Minibinder substitutions against the ribonuclease VapC

The target was VapC, a bacterial ribonuclease of the kind found in toxin–antitoxin systems. Its site was a mostly helical surface, with aromatic and small nonpolar side chains set among polar ones.

Target sequence: MNVVDTSGWLAYFAGEPNAKHFAPALQTPQELVVPTVTLYEVFKVVLRESSESAALQAVAAMQKGTVVDLSPKLALAASKLSLQHALPMADAIILATAQAFEATLWTQDAHFKGLDGVKYVVKK

Starting binder, a 63-residue minibinder: SVVKEVLELLRESPENIFKAGELLRKAGKATKKSLFEFFIYYIENIDDPDSFTEEELEKILSQ

Backbone model:
């Protein structure tokens, strides 16, 4: 099982240098878990930087994976992770979701560097 | 054409997304908006190769 955070999705959708590192996880949707907060963040960025049409298409592509909503249990777990690792709220929700599914979290966001279950690549 | 080369790379392997993006950026064919539109369209239709053509992708890249 895999989770890709917002940074990984955006690199993939923009054809950025690290897209090749995220592509295997993103192209195996049967093993892909997508936290709803990641839909929010990707939609907002693409809406701002491109168009609503492109943003709707981006989230349609993301929804080929299994979308997971923020439950009360996940919210409490994310709160603990945020304090423990000094993570912003969205990052903590994404990590909590990955841990709940025993998934690998793929990211280029340095907030996650060195955390258990995270495959971090430096943004180029 | 650059778009034809990009299509050949992407049809060869989806892992060539970075190389495709690099070609478009070097050729001066790309804004951040058009790269999002191009790659999001490609990715959404990755399992249906008949849904993306040189003509459609050139249209996306022209503003």
């Amino acid at each position: 099982m895999n989770v890709v955070d917002t940074s990984g999705w955006l690199a993939y959708f923009a054809g950025e240098p690290n897209a090749k590192h995220f592509a295997p996880a993103l192209q195996t949707p049967q093993e892909l878990v997508v936290p709803t907060v990641t839909l929010y963040e990707v939609f907002k960025v693409v809406l701002r930087e491109s168009s609503e049409s492109a943003a709707l298409q981006a989230v349609a592509a993301m929804q080929k994976g299994t979308v997971v909503d923020l439950s009360p249990k996940l919210a409490l777990a994310a709160s603990k992770l945020s304090l423990q690792h000094a993570l912003p709220m969205a990052d903590a929700i994404i990590l909590a979701t990955a841990q709940a599914f025993e998934a690998t979290l793929w990211t280029q966001d340095a907030h996650f560097k060195g955390l258990d279950g995270v495959k971090y690549v430096v943004k180029k | 054409s650059v778009v034809k080369e990009v299509l050949e790379l992407l049809r060869e392997s989806p892992e060539n997304i970075f190389k495709a993006g690099e070609l478009l950026r070097k050729a001066g064919k790309a804004t951040k908006k058009s790269l999002f539109e191009f790659f999001i369209y490609y990715i959404e239709n990755i399992d249906d190769p008949d849904s993306f053509t040189e003509e459609e992708l050139e249209k996306i890249l022209s503003q």

All structures and binding effects described here came from computation, and none was measured. Each trial was built on the running best and compared with it.

Trial 1 examined Phe36Met, Ile43Leu and Glu44Ile, all in the binder's third helix. Predicted binding was greatly enhanced. The starting design had no reliable placement on VapC, whereas now Met36 lay against target Phe13 and Val46, and Leu43 against target Tyr12, Phe13, Gln27 and Ala61. Ile44 met target Gln57 and Ala61, and its backbone hydrogen-bonded to target Lys64. The helix seemed to offer a well-fitting nonpolar face, though no single substitution could take the credit. All three were carried forward.

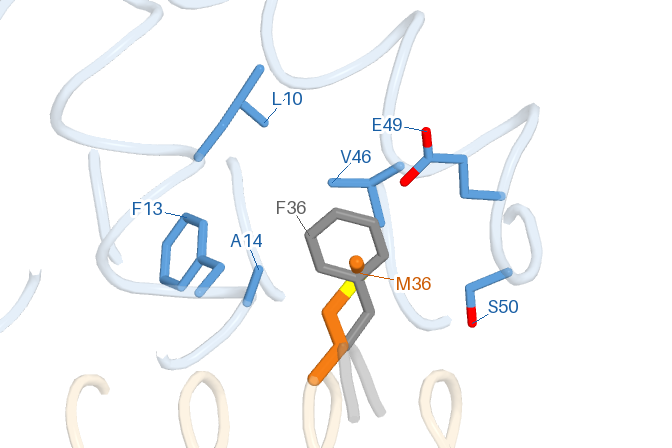
Phe36Met near target Phe13, Val46 and Ser50, with the old side chain gray, the new one orange and target residues blue. Here and below, any dashes link polar atoms that lie close in one sampled model; the description keeps to bonds found in a majority of the models.

In trial 2, Ile17Arg in the second helix and Asp47Ser in a loop rendered the binder far less sticky in the prediction. Ile17 had only brushed target Gln27, and Asp47 target Lys64, yet the variant could not be placed with confidence. A bulky charge at 17 or the loss of an acid near the lysine might have been responsible. Neither substitution was kept.

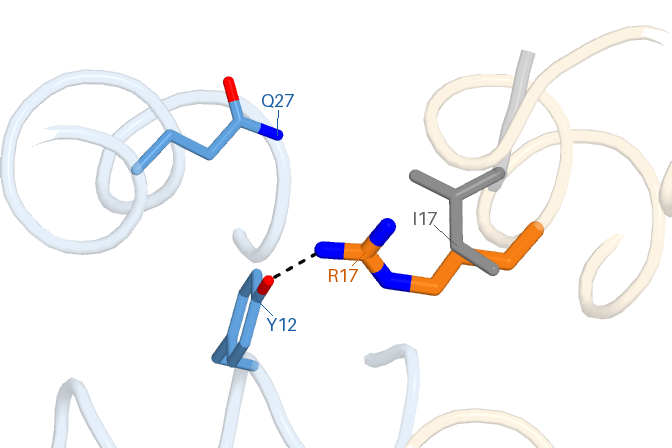
Ile17Arg with target Tyr12 and Gln27.

In trial 3, Phe39Lys in the third helix was predicted to be an affinity-reducing change. Phe39 had rested on target Phe13 and Gly15, while the lysine reached Tyr12 instead. Contacts formed with target Gln27 and Pro29, but binder Met36 left Val46 and binder Glu37 left Ser50 and Ala54. A flexible, charged chain was probably a poor stand-in for a flat ring, and Phe39 stayed.

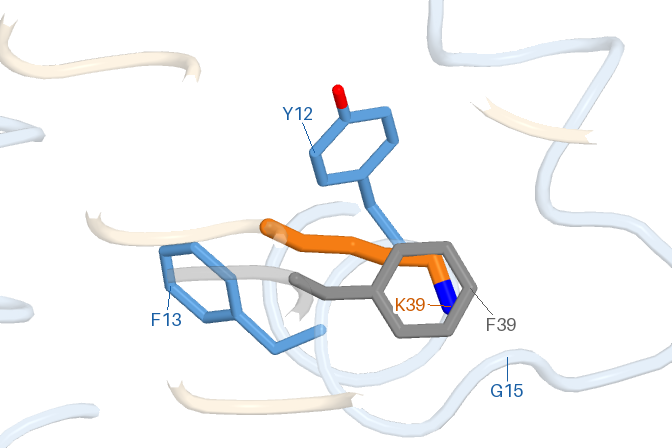
Phe39Lys with target Tyr12, Phe13 and Gly15.

With Met36Asp in trial 4, predicted affinity went sharply down. Methionine had covered target Phe13 and Val46, and with aspartate no dependable binding arrangement remained. A short, charged side chain is costly to bury against hydrophobic groups, which likely explained the result. Met36 was retained.

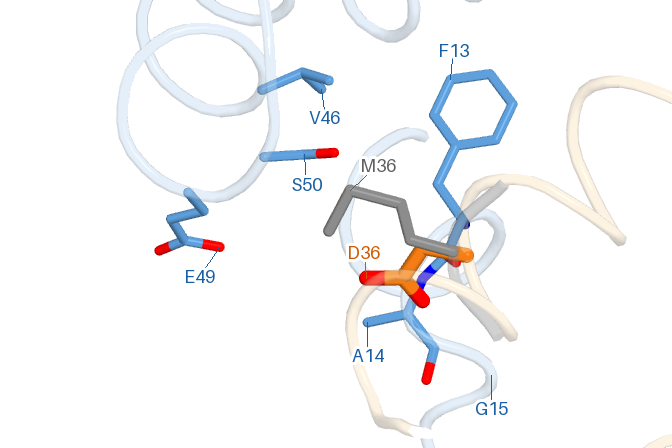
Met36Asp near target Phe13 and Val46, with the variant laid onto the earlier design's pose.

Trial 5 examined Phe18Ile, Ile40Phe and Ile44Leu, and computed binding was greatly diminished. Phe18, in the second helix, had spanned target Tyr12, Ala19, Lys20 and Ala23. Ile40 had fitted against target Phe13, Gln57 and Ala58, and Ile44 against Gln57 and Ala61. The variant's position on the target became uncertain. Since every replacement was still hydrophobic, shape probably mattered somewhere among the three, and the set was dropped.

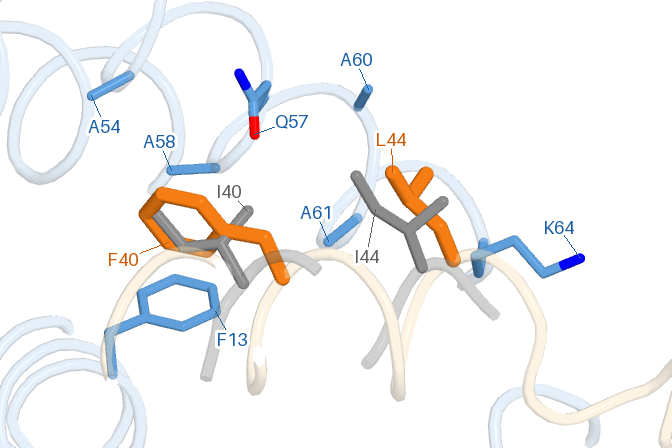
Ile40Phe and Ile44Leu with target Phe13, Gln57, Ala58 and Ala61.

In trial 6, Phe39Ser and Ile40Ser made the modelled binder much less sticky toward the target. Both original side chains had leaned on target Phe13, and no convincing complex was found without them. Small polar serines presumably left that ring poorly covered. The running best was unchanged.

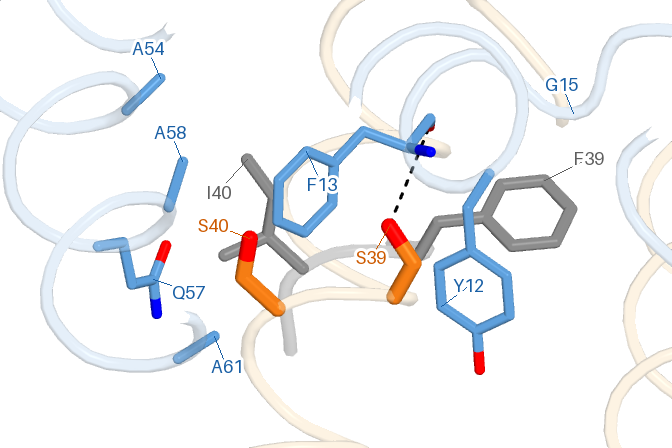
Phe39Ser and Ile40Ser around target Phe13, Gly15, Gln57 and Ala58.

In trial 7, Ile17Val was predicted to be an affinity-enhancing change. Isoleucine had grazed target Gln27, and valine, shorter by one carbon, grazed both Tyr12 and Gln27. The smaller side chain may have sat more easily at the rim, but such light contacts did not really explain the gain. Val17 joined the running best.

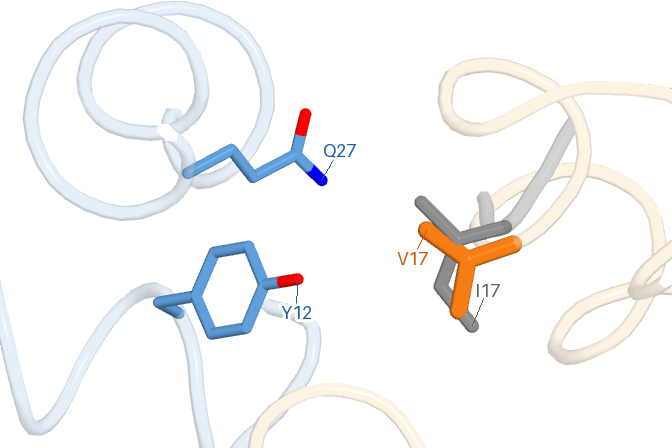
Ile17Val with target Tyr12 and Gln27.

With Glu37Leu in trial 8, predicted affinity went up. In the third helix, glutamate had hydrogen-bonded to target Ser50 and lain against Ala54. Leucine kept only the Ala54 contact, and binder Leu43 moved off target Ala61. A nonpolar neighbor for the alanine was apparently worth more than the hydrogen bond, perhaps because a carboxylate gives up water reluctantly. Leu37 was carried forward.

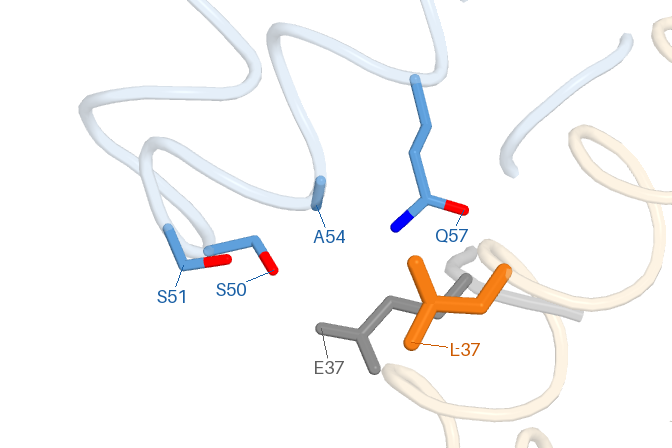
Glu37Leu with target Ser50 and Ala54.

Trial 9 examined Leu43Trp, and predicted binding was strongly diminished. Leucine had nestled against target Tyr12 and Phe13, whereas the tryptophan variant had no trustworthy placement. Its double ring was probably too large for the space beside the target's aromatics, so Leu43 remained.

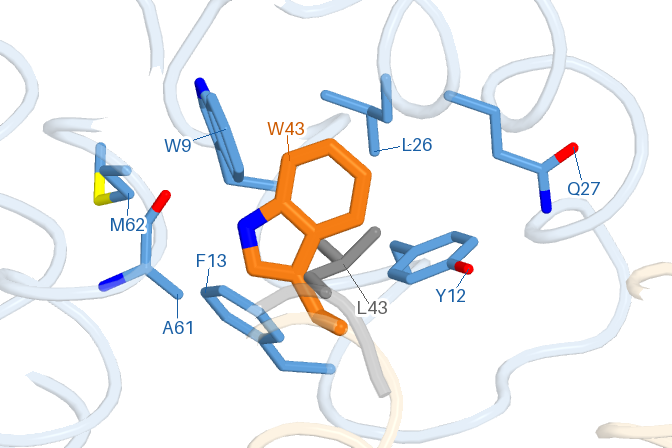
Leu43Trp among target Trp9, Tyr12, Phe13 and Gln27.

In trial 10, Tyr41Gln in the third helix rendered the binder stickier in the model. Tyrosine had made no lasting contact with the target, but glutamine hydrogen-bonded to target Gln57. Binder Leu43 also picked up target Leu26 and Gln27, and binder Ile46 reached Pro29. Amides can both donate and accept hydrogen bonds, which plausibly made the glutamines good partners. Gln41 was adopted.

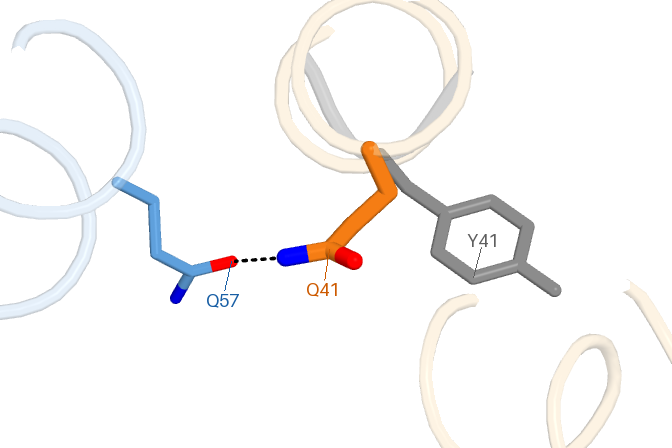
Tyr41Gln with target Gln57.

In trial 11, Pro14Leu, Phe39Leu and Ile44Val together were predicted to be a strongly affinity-reducing change. The backbone of Pro14, in the second helix, had hydrogen-bonded to target Gln27. Phe39 had covered target Tyr12, Phe13 and Gly15, and Ile44 target Gln57, Ala60 and Ala61. The variant lacked a reliable binding position. Smaller side chains at 39 and 44, or a backbone freed of proline's constraint, could have been the cause. None was kept.

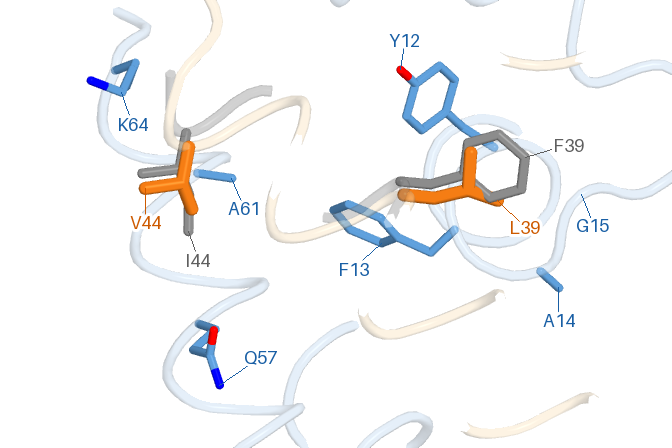
Phe39Leu and Ile44Val with target Tyr12, Phe13, Gln57 and Ala61.

With Val17Ser and Ile44Glu in trial 12, computed affinity went far down. Serine skimmed target Tyr12 and Gln27 as valine had. Glu44 retained target Ala61 and the backbone bond to Lys64, but lost Gln57 and Ala60. Binder Leu43 gained target Trp9, while binder Pro14 lost its bond to Gln27. A charge over the alanines was a plausible liability, though the serine could not be cleared. Both were discarded.

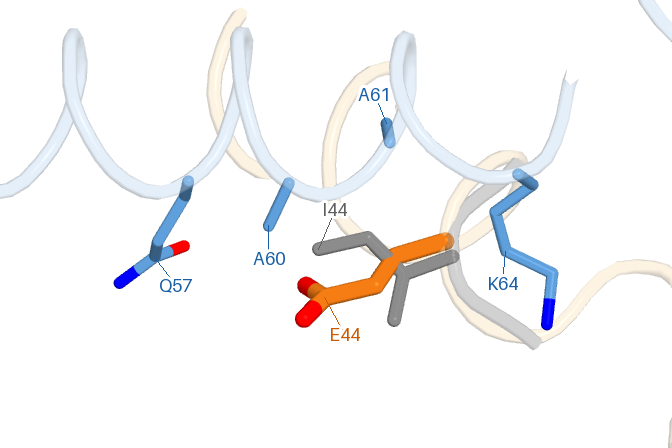
Ile44Glu with target Gln57, Ala60, Ala61 and Lys64.

Trial 13 examined Val17Ile, Phe18Ala and Gln41Glu, and modelled binding was greatly diminished. Ile17 settled on target Tyr12 and Ala19, but Ala18 gave up the ring's whole patch and met only target Pro17. Glu41 merely brushed target Gln57. Binder Arg25 gained hydrogen bonds to the target backbone and binder Lys32 a salt bridge to target Glu49, while binder Met36, Phe39 and Leu43 each lost packing. The new polar contacts apparently could not replace the nonpolar ones, and the running best stood.

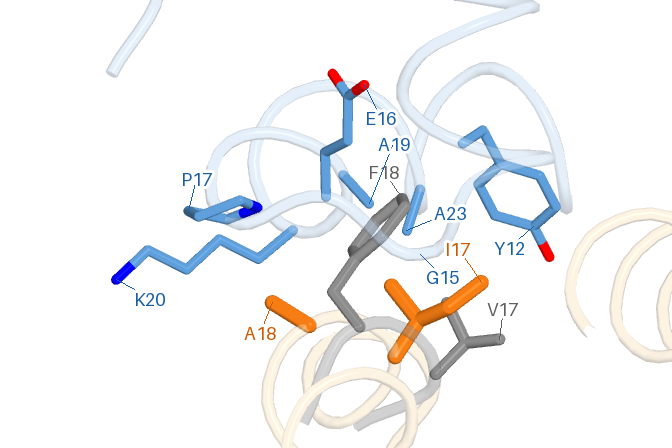
Phe18Ala and Val17Ile near target Tyr12, Pro17 and Ala19, with the old binder laid onto the new pose.

In trial 14, Leu43Ile left the binder less sticky in the prediction. Isoleucine kept leucine's contacts with target Tyr12, Leu26 and Gln27 and added Ala61, but binder Phe39 came off target Tyr12. Branching closer to the backbone may have disturbed the neighboring fit. Leu43 stayed, and the result suggested that it had contributed to the gain in trial 1.

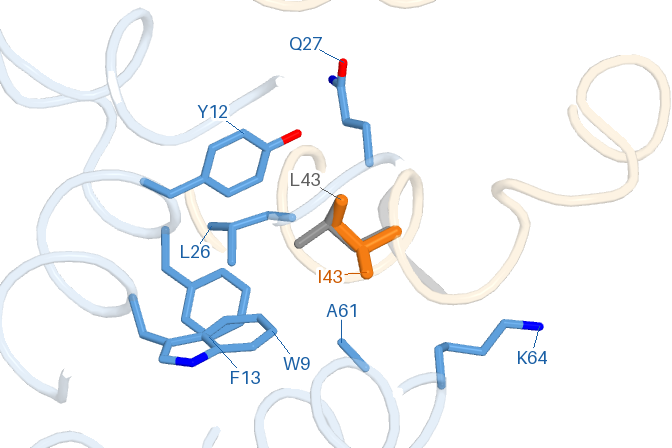
Leu43Ile with target Tyr12, Leu26, Gln27 and Ala61.

In trial 15, Pro14Tyr with Leu43Ile was predicted to reduce affinity by a large margin. The binder shifted on the target. In place of proline's bond to target Gln27, Tyr14 hydrogen-bonded to the backbone of target Tyr12 and lay against Tyr12 and Ala23. Ile43 exchanged target Leu26 and Gln27 for Phe13, and binder Lys33 reached target Ser50. Binder Phe18 slid from target Tyr12, Ala19 and Lys20 to Pro17. Since Leu43Ile alone had cost less, the tyrosine probably added harm by displacing Phe18. The pair was dropped.

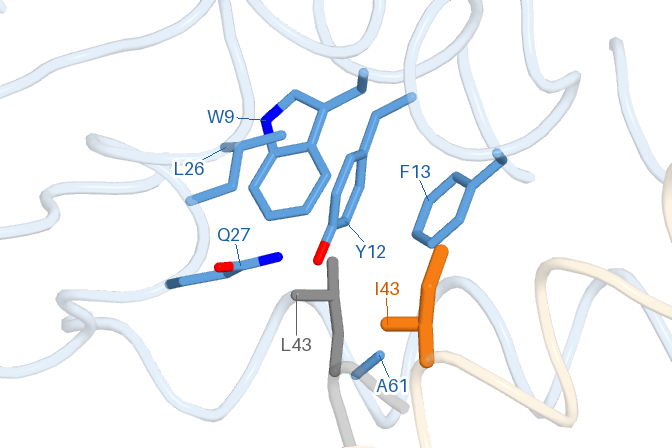
Leu43Ile with target Tyr12, Phe13, Leu26 and Gln27.

With Glu15Ala, Phe18Tyr and Gln41Asn in trial 16, predicted affinity went down. Position 15, in the second helix, only grazed target Gln27 either way, and Asn41 preserved the hydrogen bond to target Gln57. Binder Val17 drew closer to target Tyr12. Tyr18, however, left the phenylalanine's patch for target Gly15, Glu16 and Pro17. Its hydroxyl may have been hard to accommodate in the old spot, although this was not tested alone. None was carried forward.

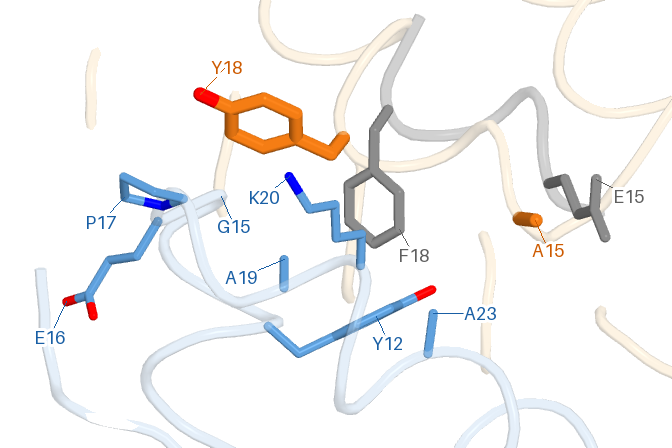
Phe18Tyr and Glu15Ala with target Tyr12, Gly15, Pro17 and Ala19.

Trial 17 examined Leu10Val in the first helix and Lys29Leu in a loop, and predicted binding was enhanced. Neither position touched the target consistently, before or after. Binder Tyr42 gained contact with target Gln27, and binder Leu43 lost Leu26. The contacts did not account for the gain, which may have come indirectly through the binder's own fold. Both substitutions were kept.

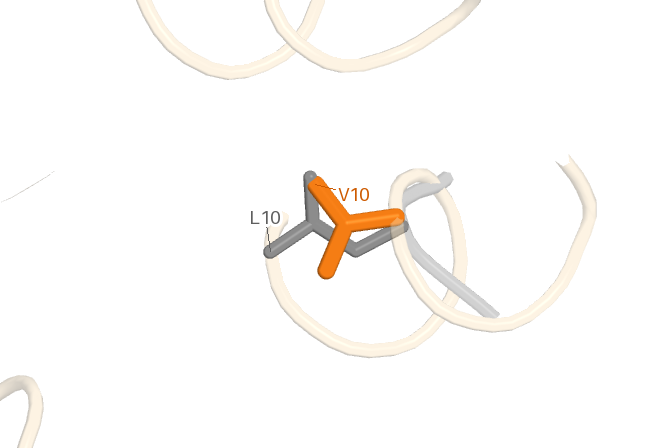
Leu10Val, with no target residue close enough to be drawn.

The design from trial 17 was the best overall, with a confidently modelled interface and far better predicted binding than the start. It carried Leu10Val, Ile17Val, Lys29Leu, Phe36Met, Glu37Leu, Tyr41Gln, Ile43Leu and Glu44Ile.

Final binder: SVVKEVLELVRESPENVFKAGELLRKAGLATKKSLMLFFIQYLINIDDPDSFTEEELEKILSQ

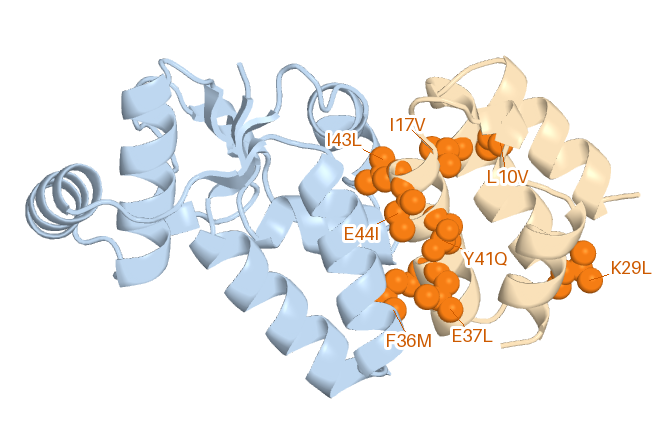
The whole final complex, with the target pale blue, the binder pale orange and side chains that differ from the start as orange spheres.

Overall, the predictions favored a nonpolar face on the binder's third helix, centered on target Tyr12 and Phe13. It called for methionine at 36 against target Phe13 and Val46, phenylalanine at 39 over both rings, and leucine at 43 beside Tyr12 and Gln27. Leucine at 37 and isoleucines at 40 and 44 covered the target's alanine-rich stretch from Ala54 to Ala61. On the second helix, the favored residues were a small valine at 17 and phenylalanine at 18, the latter on target Tyr12, Ala19, Lys20 and Ala23. The support for positions 18, 40 and 44 came only from combined substitutions.

Around this core, the preferred model paired binder Gln41 with target Gln57, the Pro14 backbone with target Gln27, and both the Ile44 backbone and the charge of Asp47 with target Lys64. Binder Tyr42 and Ile46 closed the rim at target Gln27 and Pro29. The predictions disfavored aspartate at 36, lysine at 39, tryptophan or isoleucine at 43, and combinations that shrank the core side chains, made them polar or moved binder Phe18 off its patch.